Mutating a nanobody against a Kineosporia NTF2 family protein

The target was a nuclear transport factor 2 family protein from Kineosporia.

Target sequence: MDAFEQTVRRYLALLATGTTAEIIDCFAPGATVEDPAGGPVLTGPAELQKLYGSLESTQRATDLHWLRVGGPCAVFGFSVSAGAHEIDVVEVMTFDAEARITSMRAFWGPDDIMTHSSPTTAEPAPR

Starting nanobody, numbered sequentially along the chain: QVQLQESGGGLVQAGGSLRLSCAASGGTFDNYVIGWFRQAPGKEREFVAASAGAVGMNYYADSVRGRFTISRDNAKNTVYLEMNSLKPEDTAVYYCAATKYFSLFLLLPSGMDFWGQGTQVTVSS

In silico complex, binder last:
């Protein structure tokens, strides 16, 4: 498995079940985050702690749909579930030589958000 | 210090309308996410709508999409929630909330830095 693909998969696993410190450890020093792209650029441990720390009290899941690696970059589509919400996101990452994330931009908008109605009886899929 | 003050709550019949206001003070809020959460008795606080000033976009929970409209007046540092076609299920305390850290987690109460005191909305059948 490509080292950048390994970092993407580890990041998504940690986003689902990891601690904030473990998520931040995927990033190189001085890494930048735009979430969503076009919004404020976050950098440094304090700002990344604010971003990812909001997840620690919430049941979370991620589902990777597709991934492409090209040079020191990856582009991937995934969904993230947190609380009653699910969001479809596309992210672009760049990496250093140790396969740590040097930048991340997340692409999503209002139409990519789904809110689940909590008390719904779901029927299993047909056999 | 950032302060948020809600107004406009009250009693309304099902199918009716209300307009909530959230006045922000203690700084400039043009780039803040300012939005609305609500809490019905015995339930968790839930996302309703948000205005993301830095990107000029508005976000809605599915349960209110098409019925509620959020708008922003930066000159007054005020965000409005126009609530139409109200249902008894919309009965809750509505809270204004704000953060300067826009992210995909803006839908979570834990993603907000500042909170108002709340305003009661009661929708009778």
């Amino acid at each position: 498995m490509d080292a950048f693909e390994q970092t993407v998969r580890r990041y998504l696993a940690l986003l689902a079940t990891g601690t904030t410190a473990e998520i931040i450890d995927c990033f190189a020093p001085g890494a930048t985050v735009e979430d969503p792209a076009g919004g404020p650029v976050l950098t440094g441990p304090a700002e990344l702690q604010k971003l990812y720390g909001s997840l620690e009290s919430t049941q979370r899941a991620t589902d990777l749909h597709w991934l492409r690696v090209g040079g020191p970059c990856a582009v991937f589509g995934f969904s993230v579930s947190a609380g009653a919400h699910e969001i479809d996101v596309v992210e672009v990452m760049t990496f250093d030589a140790e396969a740590r994330i040097t930048s991340m931009r997340a692409f999503w908008g209002p139409d990519d958000i789904m809110t689940h109605s909590s008390p719904t009886t779901a029927e299993p899929a047909p056999r | 210090q950032v302060q948020l003050q809600e107004s406009g709550g009250g009693l309304v019949q099902a199918g009716g309308s209300l307009r909530l206001s959230c006045a922000a003070s203690g700084g400039t809020f043009d780039n803040y996410v300012i939005g609305w959460f609500r809490q019905a008795p015995g339930k968790e606080r839930e996302f309703v709508a948000a205005s993301a000033g830095a990107v000029g976009m508005n976000y809605y929970a599915d349960s209110v999409r098409g019925r509620f409209t959020i708008s922003r007046d930066n000159a007054k540092n005020t965000v409005y929630l126009e609530m139409n076609s109200l249902k008894p299920e919309d009965t809750a305390v509505y809270y204004c909330a704000a953060t300067k850290y826009f992210s995909l987690f803006l839908l979570l109460p834990s993603g907000m830095d500042f909170w108002g005191q709340g305003t009661q909305v009661t929708v009778s059948s």

All structures and binding effects described here were computed, not measured.

Round 1 tried M57R and L107I, and predicted affinity was about unchanged, so the starting design remained the template (the best design so far). In the binder's CDR2, Met57 had rested on target Pro110, which arginine only grazed. In CDR3, Ile107 lost leucine's backbone hydrogen bond to target His85 but still lay against His85, Ile87 and Ile113, and added Glu86. That patch seemed to accept either aliphatic shape.

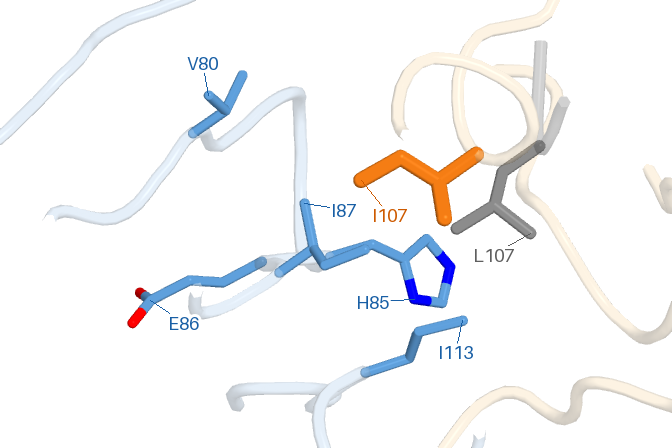
L107I beside target His85, Glu86, Ile87 and Ile113, with the old side chain gray, the new one orange and target residues blue. Throughout, dashed lines are the polar contacts of just the one model drawn; only those that persist from model to model count as bonds in the text.

Round 2 paired Y59S with G111F and scored level with the template, so neither was kept. Tyr59 in CDR2 had covered target Trp108, Gly109, Pro110 and Ile113, and serine gave up nearly all of that. In CDR3, Phe111 reached target Lys50, Leu51 and Ser54, where glycine had made almost no contact. A loss and a gain may have cancelled.

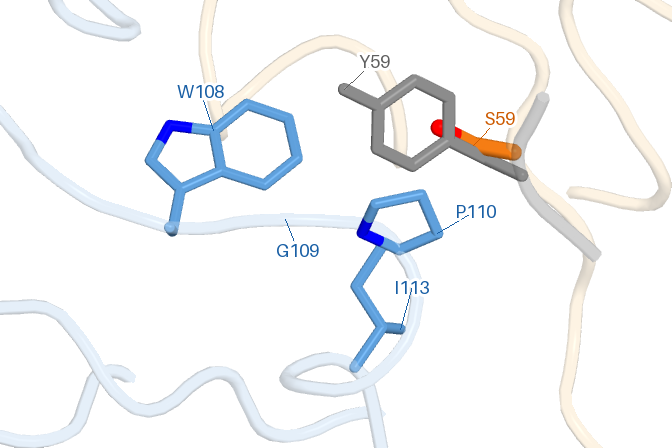
Y59S beside target Trp108, Gly109, Pro110 and Ile113.

In round 3, L104Y and D113P, both in CDR3, were predicted to destabilize the complex and were dropped. Binder Leu104 had sat among target Asp35, Ile87 and Trp108, while Asp113 only brushed target Lys50. The mutant could not be placed reliably, so crowding by tyrosine or loop strain from proline remained guesses.

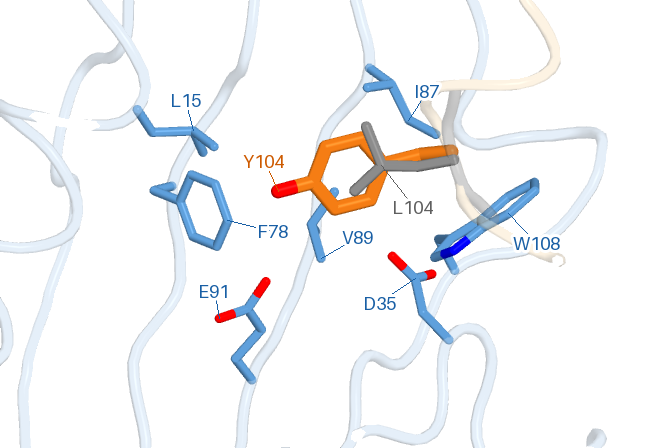
L104Y among target Asp35, Ile87, Val89 and Trp108.

Round 4 combined Y59S, F105Y and S110T, and predicted affinity was lower, leaving the template in place. Binder Phe105 had nestled against Leu51, Tyr52 and Leu55 on a target helix, and Ser110 had hydrogen-bonded to the backbone of target Ser54. An added hydroxyl might suit that oily patch poorly, but there was no trustworthy model of the new contacts.

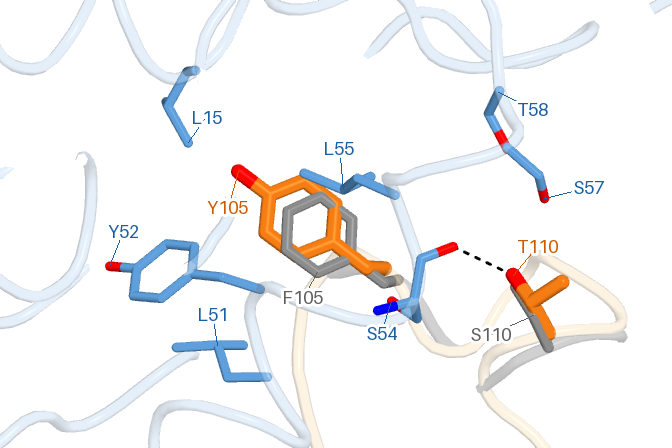
F105Y and S110T near target Leu51, Tyr52, Ser54 and Leu55.

Round 5, with Y59T and F105K, scored far below the template and was discarded. The binding geometry was again uncertain. The binder had lost two aromatic contact residues, and putting a charge beside the target's helix leucines was plausibly costly.

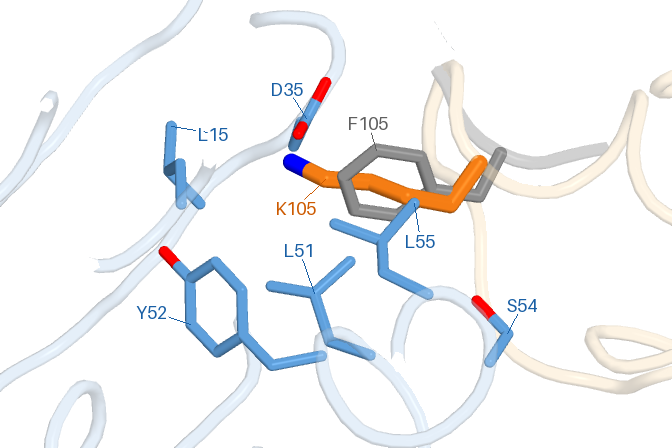
F105K near target Leu51, Tyr52 and Leu55.

Round 6 introduced Y101H, L104M and M112F in CDR3, which were predicted to stabilize the complex and entered the template. Met104 kept the backbone hydrogen bond to target Asp35 and traded Ile87 for Phe78 and Val89, suggesting that an unbranched, flexible chain fitted this pocket well. His101 retained target Lys50 but lost Leu42 and Glu47, and binder position 112 had no consistent contact before or after. Framework Glu46 also gained a hydrogen bond to target His85. No single mutation could be credited.

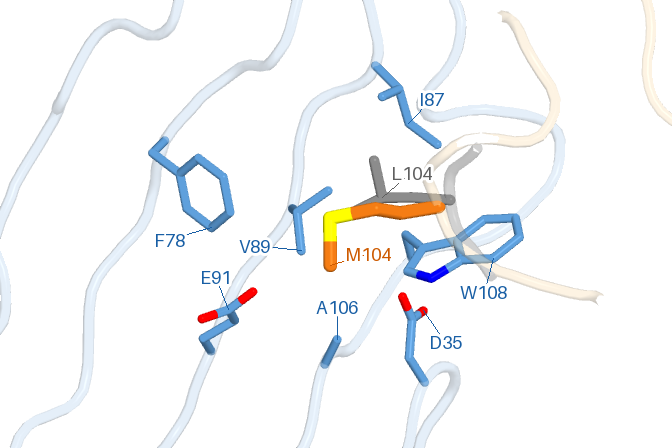
L104M among target Asp35, Phe78, Val89 and Trp108.

Round 7 made Y59F, F102Y and S103L, a design expected to be a weaker binder and not retained. Phe59 lost target Gly109, Tyr102 left target Trp108 to lie on Asp35, Pro36 and Pro40, and Leu103 settled on target Leu51. The whole binder shifted, losing its Glu46 bond to target His85, so the cause was hard to localize.

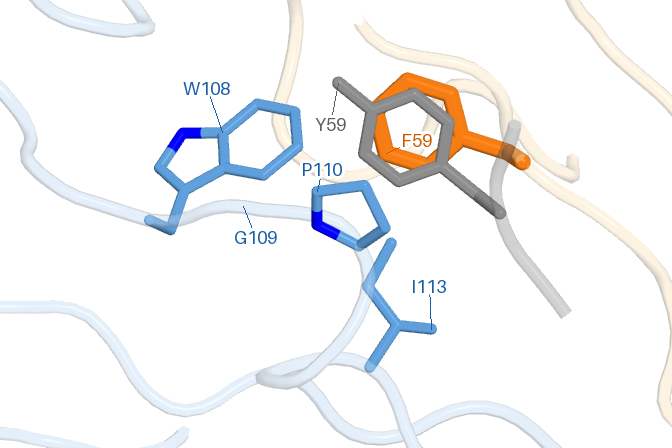
Y59F beside target Trp108, Gly109, Pro110 and Ile113.

With F105W and L107I in round 8, predicted affinity was higher, and both were carried forward. Trp105 lay against target Leu51, Ser54, Leu55 and Val80 and hydrogen-bonded to the Leu51 backbone. An indole offers more surface than phenylalanine, plus an NH donor. Ile107 kept target Glu86, Ile87 and Ile113 but lost His85. Since L107I had belonged to a neutral pair in round 1, tryptophan was the likelier contributor, though it was not tested alone.

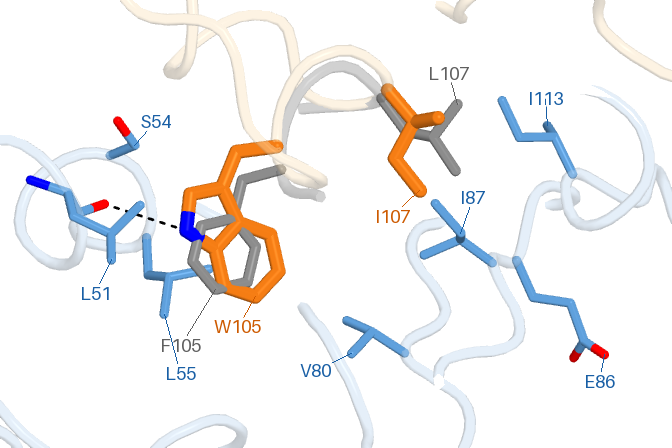
F105W and L107I with target Leu51, Leu55, Val80 and Ile87.

Round 9 tested Y59I, M104E and W105Y, which proved inferior by the score and were set aside. Glu104 brought a negative charge close to target Asp35 and Glu91, probably causing repulsion. Tyr105 lost target Val80 and the Leu51 hydrogen bond, and Ile59 lost target Gly109, so all three may have contributed.

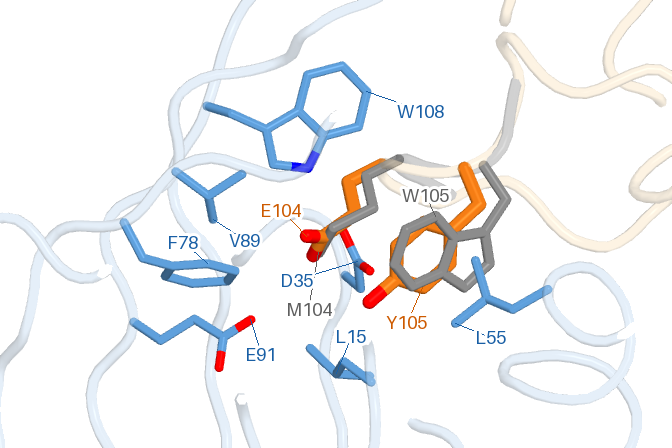
M104E and W105Y with target Asp35, Leu55 and Glu91.

Round 10 applied S103Y and W105L, and predicted affinity was much lower, so the template stood. Tyr103 leaned on target Leu51, which serine had only skimmed. Leu105 kept target Leu55 and Val80 but let go of Leu51 and Ser54, hydrogen bond included. Leucine was probably too small to span the site.

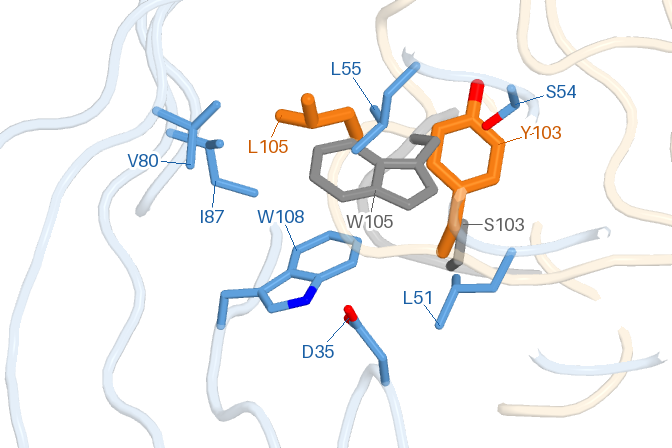
W105L and S103Y with target Leu51, Ser54, Leu55 and Val80.

In round 11, W105V and L108Q were predicted to destabilize the complex severely and were rejected. Binder Leu108 had rested on target Thr58. No dependable arrangement emerged for the mutant, although valine would be expected to leave much of the tryptophan site empty.

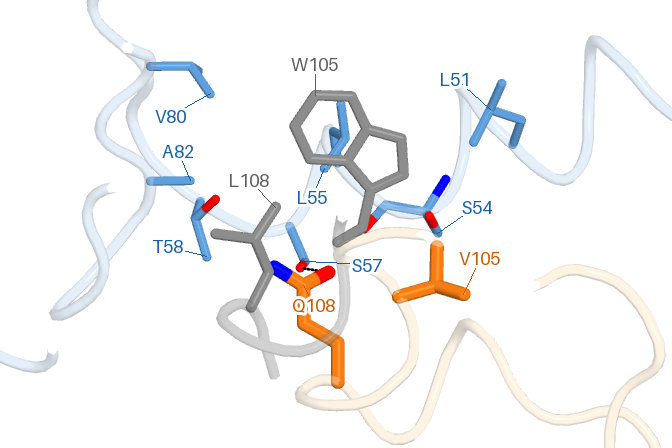
W105V and L108Q near target Leu55, Thr58 and Val80.

Round 12 brought F102L and S103N, which scored above the template and became part of it. Leu102 held the same target partners as phenylalanine, Pro36 and Trp108, so a ring seemed unnecessary there. Asn103 fitted against target Asp35 and Leu51, which serine had hardly reached. A slightly longer polar side chain may have closed a gap, but the two effects were not separated.

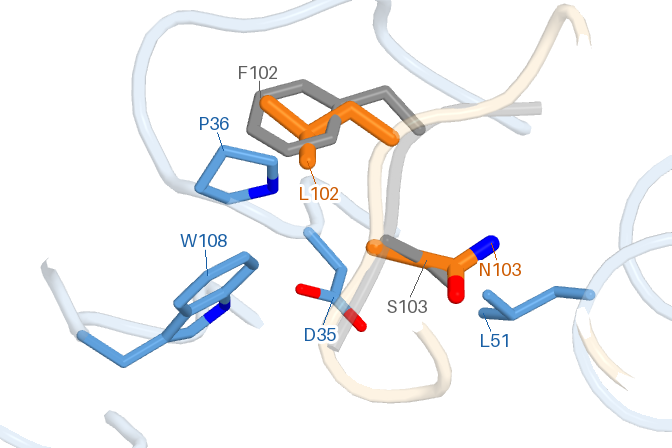
F102L and S103N with target Asp35, Pro36, Leu51 and Trp108.

The round 13 design, carrying L102F and P109T, was expected to be a weaker binder and was not kept. Phe102 touched target Trp108 but missed Pro36. Thr109, unlike proline, hydrogen-bonded to target Ser54 and contacted Thr58. Meanwhile, binder Glu46 and Trp105 lost their hydrogen bonds, and the losses perhaps outweighed the gains.

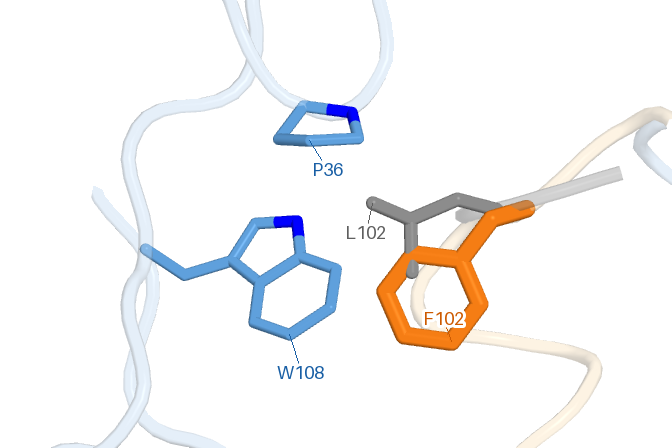
L102F beside target Pro36 and Trp108.

Round 14 joined Y59I with L108S and scored far below the template, which stayed. Ile59 again lost target Gly109, while binder position 108 made only glancing contacts either way. Those small changes hardly explained so large a drop, though hydrogen bonds from binder Glu46, Asp62 and Trp105 also disappeared, hinting at wider loosening.

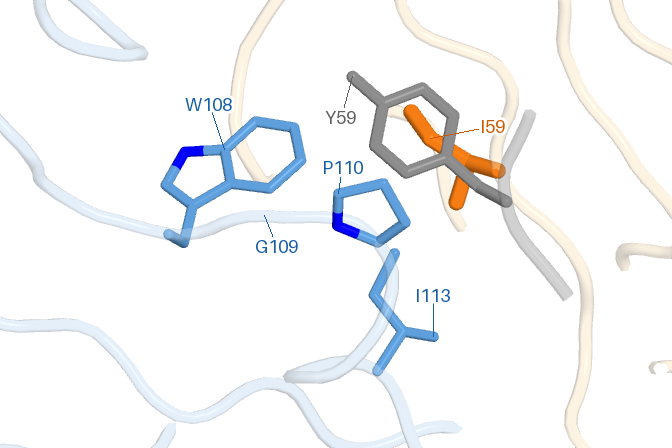
Y59I beside target Trp108, Gly109, Pro110 and Ile113.

For L102P, L106F and G111R in round 15, predicted affinity was far lower, and none was adopted. Pro102 exchanged target Trp108 for Pro40, and Phe106 kept target Trp108 but lost Ile113. Arg111 hydrogen-bonded to the backbone of target Lys50 and Leu51, while binder Trp105 lost its own bond to Leu51. Together they may have disturbed the seating of CDR3.

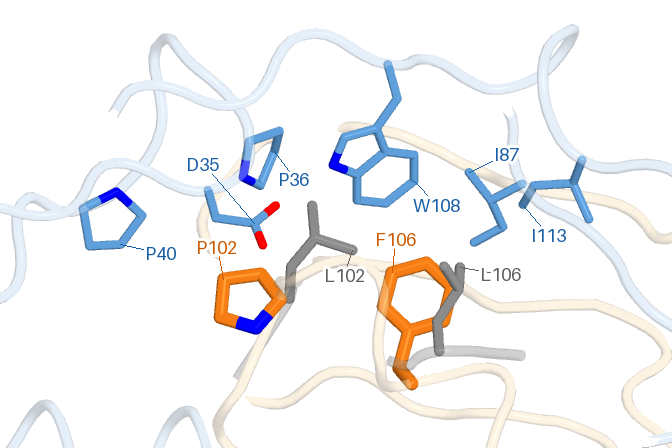
L102P and L106F with target Pro36, Pro40, Trp108 and Ile113.

Round 16 tried M57R, T99D and W105F, which roughly tied with the template and did not replace it. Arg57 lay on target Pro110, as methionine had. Phe105 gave up target Leu15, Val80 and the Leu51 hydrogen bond, while Asp99 formed a new salt bridge with target Lys50. The bridge may have compensated, or phenylalanine may simply have been an adequate substitute.

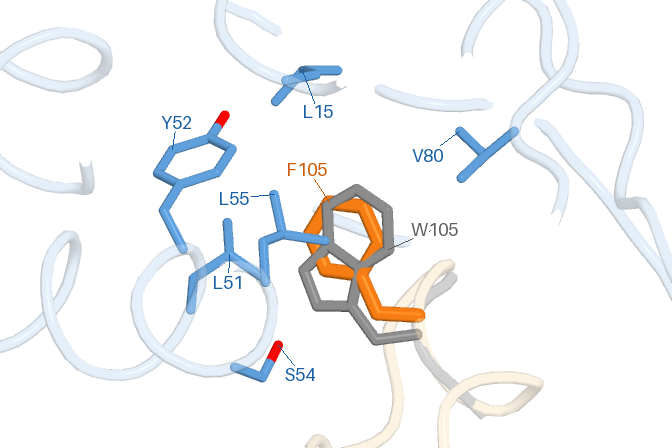
W105F among target Leu15, Leu51, Tyr52, Leu55 and Val80.

Round 17's A54K and P109T left predicted affinity about the same, and the template was retained. Binder position 54, in CDR2, had no lasting contact with either side chain. Thr109 again engaged target Ser54 and Thr58, and binder Glu46 again lost its hydrogen bond. This suggested, without isolating it, that L102F had been the costlier mutation in round 13.

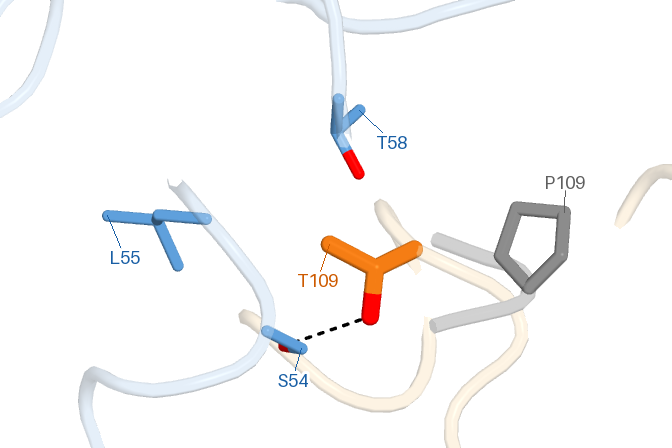
P109T beside target Ser54, Leu55 and Thr58.

In round 18, M104K and W105L were predicted to destabilize the complex and were dropped. Lys104 kept methionine's contacts, formed salt bridges with target Asp35 and Glu91, and hydrogen-bonded to target Tyr11. Leu105 held on to only target Leu55. Lost packing there may have outweighed the charge pairing, although burying a lysine also carries a desolvation cost.

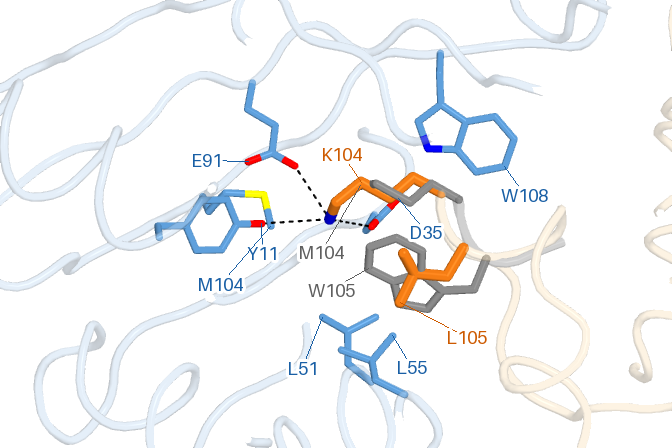
M104K and W105L with target Tyr11, Asp35, Leu55 and Glu91.

The best design was the one from round 12, which scored far above the start and had a confidently modelled interface. It carried Y101H, F102L, S103N, L104M, F105W, L107I and M112F, all in CDR3.

Final sequence: QVQLQESGGGLVQAGGSLRLSCAASGGTFDNYVIGWFRQAPGKEREFVAASAGAVGMNYYADSVRGRFTISRDNAKNTVYLEMNSLKPEDTAVYYCAATKHLNMWLILPSGFDFWGQGTQVTVSS

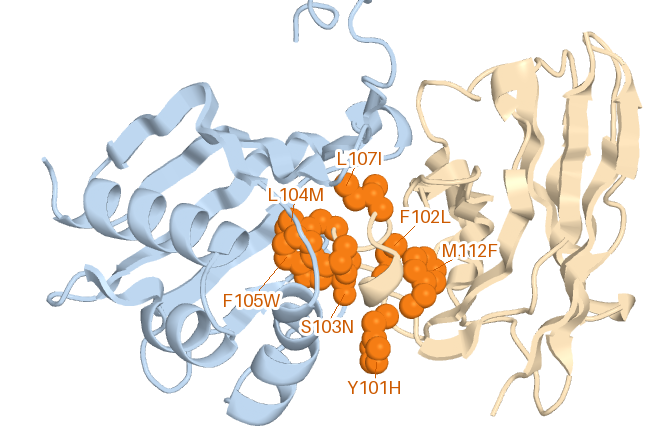
The final complex, with the target pale blue, the binder pale orange and side chains that differ from the start as orange spheres.

The predictions favored a mostly hydrophobic CDR3 stretch from 102 to 107. Binder position 105 did best with a large aromatic against target Leu51, Tyr52 and Leu55, with tryptophan adding reach and a hydrogen bond and phenylalanine a plausible alternative. At 104, flexible, neutral methionine suited a target pocket that mixed hydrophobic walls with acids. Around them, the favored binder had leucine at 102 and 106 against target Trp108, asparagine at 103 beside target Asp35, and isoleucine or leucine at 107 on target Ile87 and Ile113. Outside CDR3, it kept Tyr59 over the target's Trp108 to Ile113 segment, with framework Glu46 and Asp62 holding target His85 and Thr115.

The predictions disfavored designs with aliphatic residues, lysine or tyrosine at binder position 105, glutamate or tyrosine at 104, proline at 102, or polar replacements for Leu108, and no design replacing Tyr59 came out ahead. Each of these mutations came with others, so they were warnings rather than isolated effects. New polar contacts generally did not raise predicted affinity when central packing was lost along with them.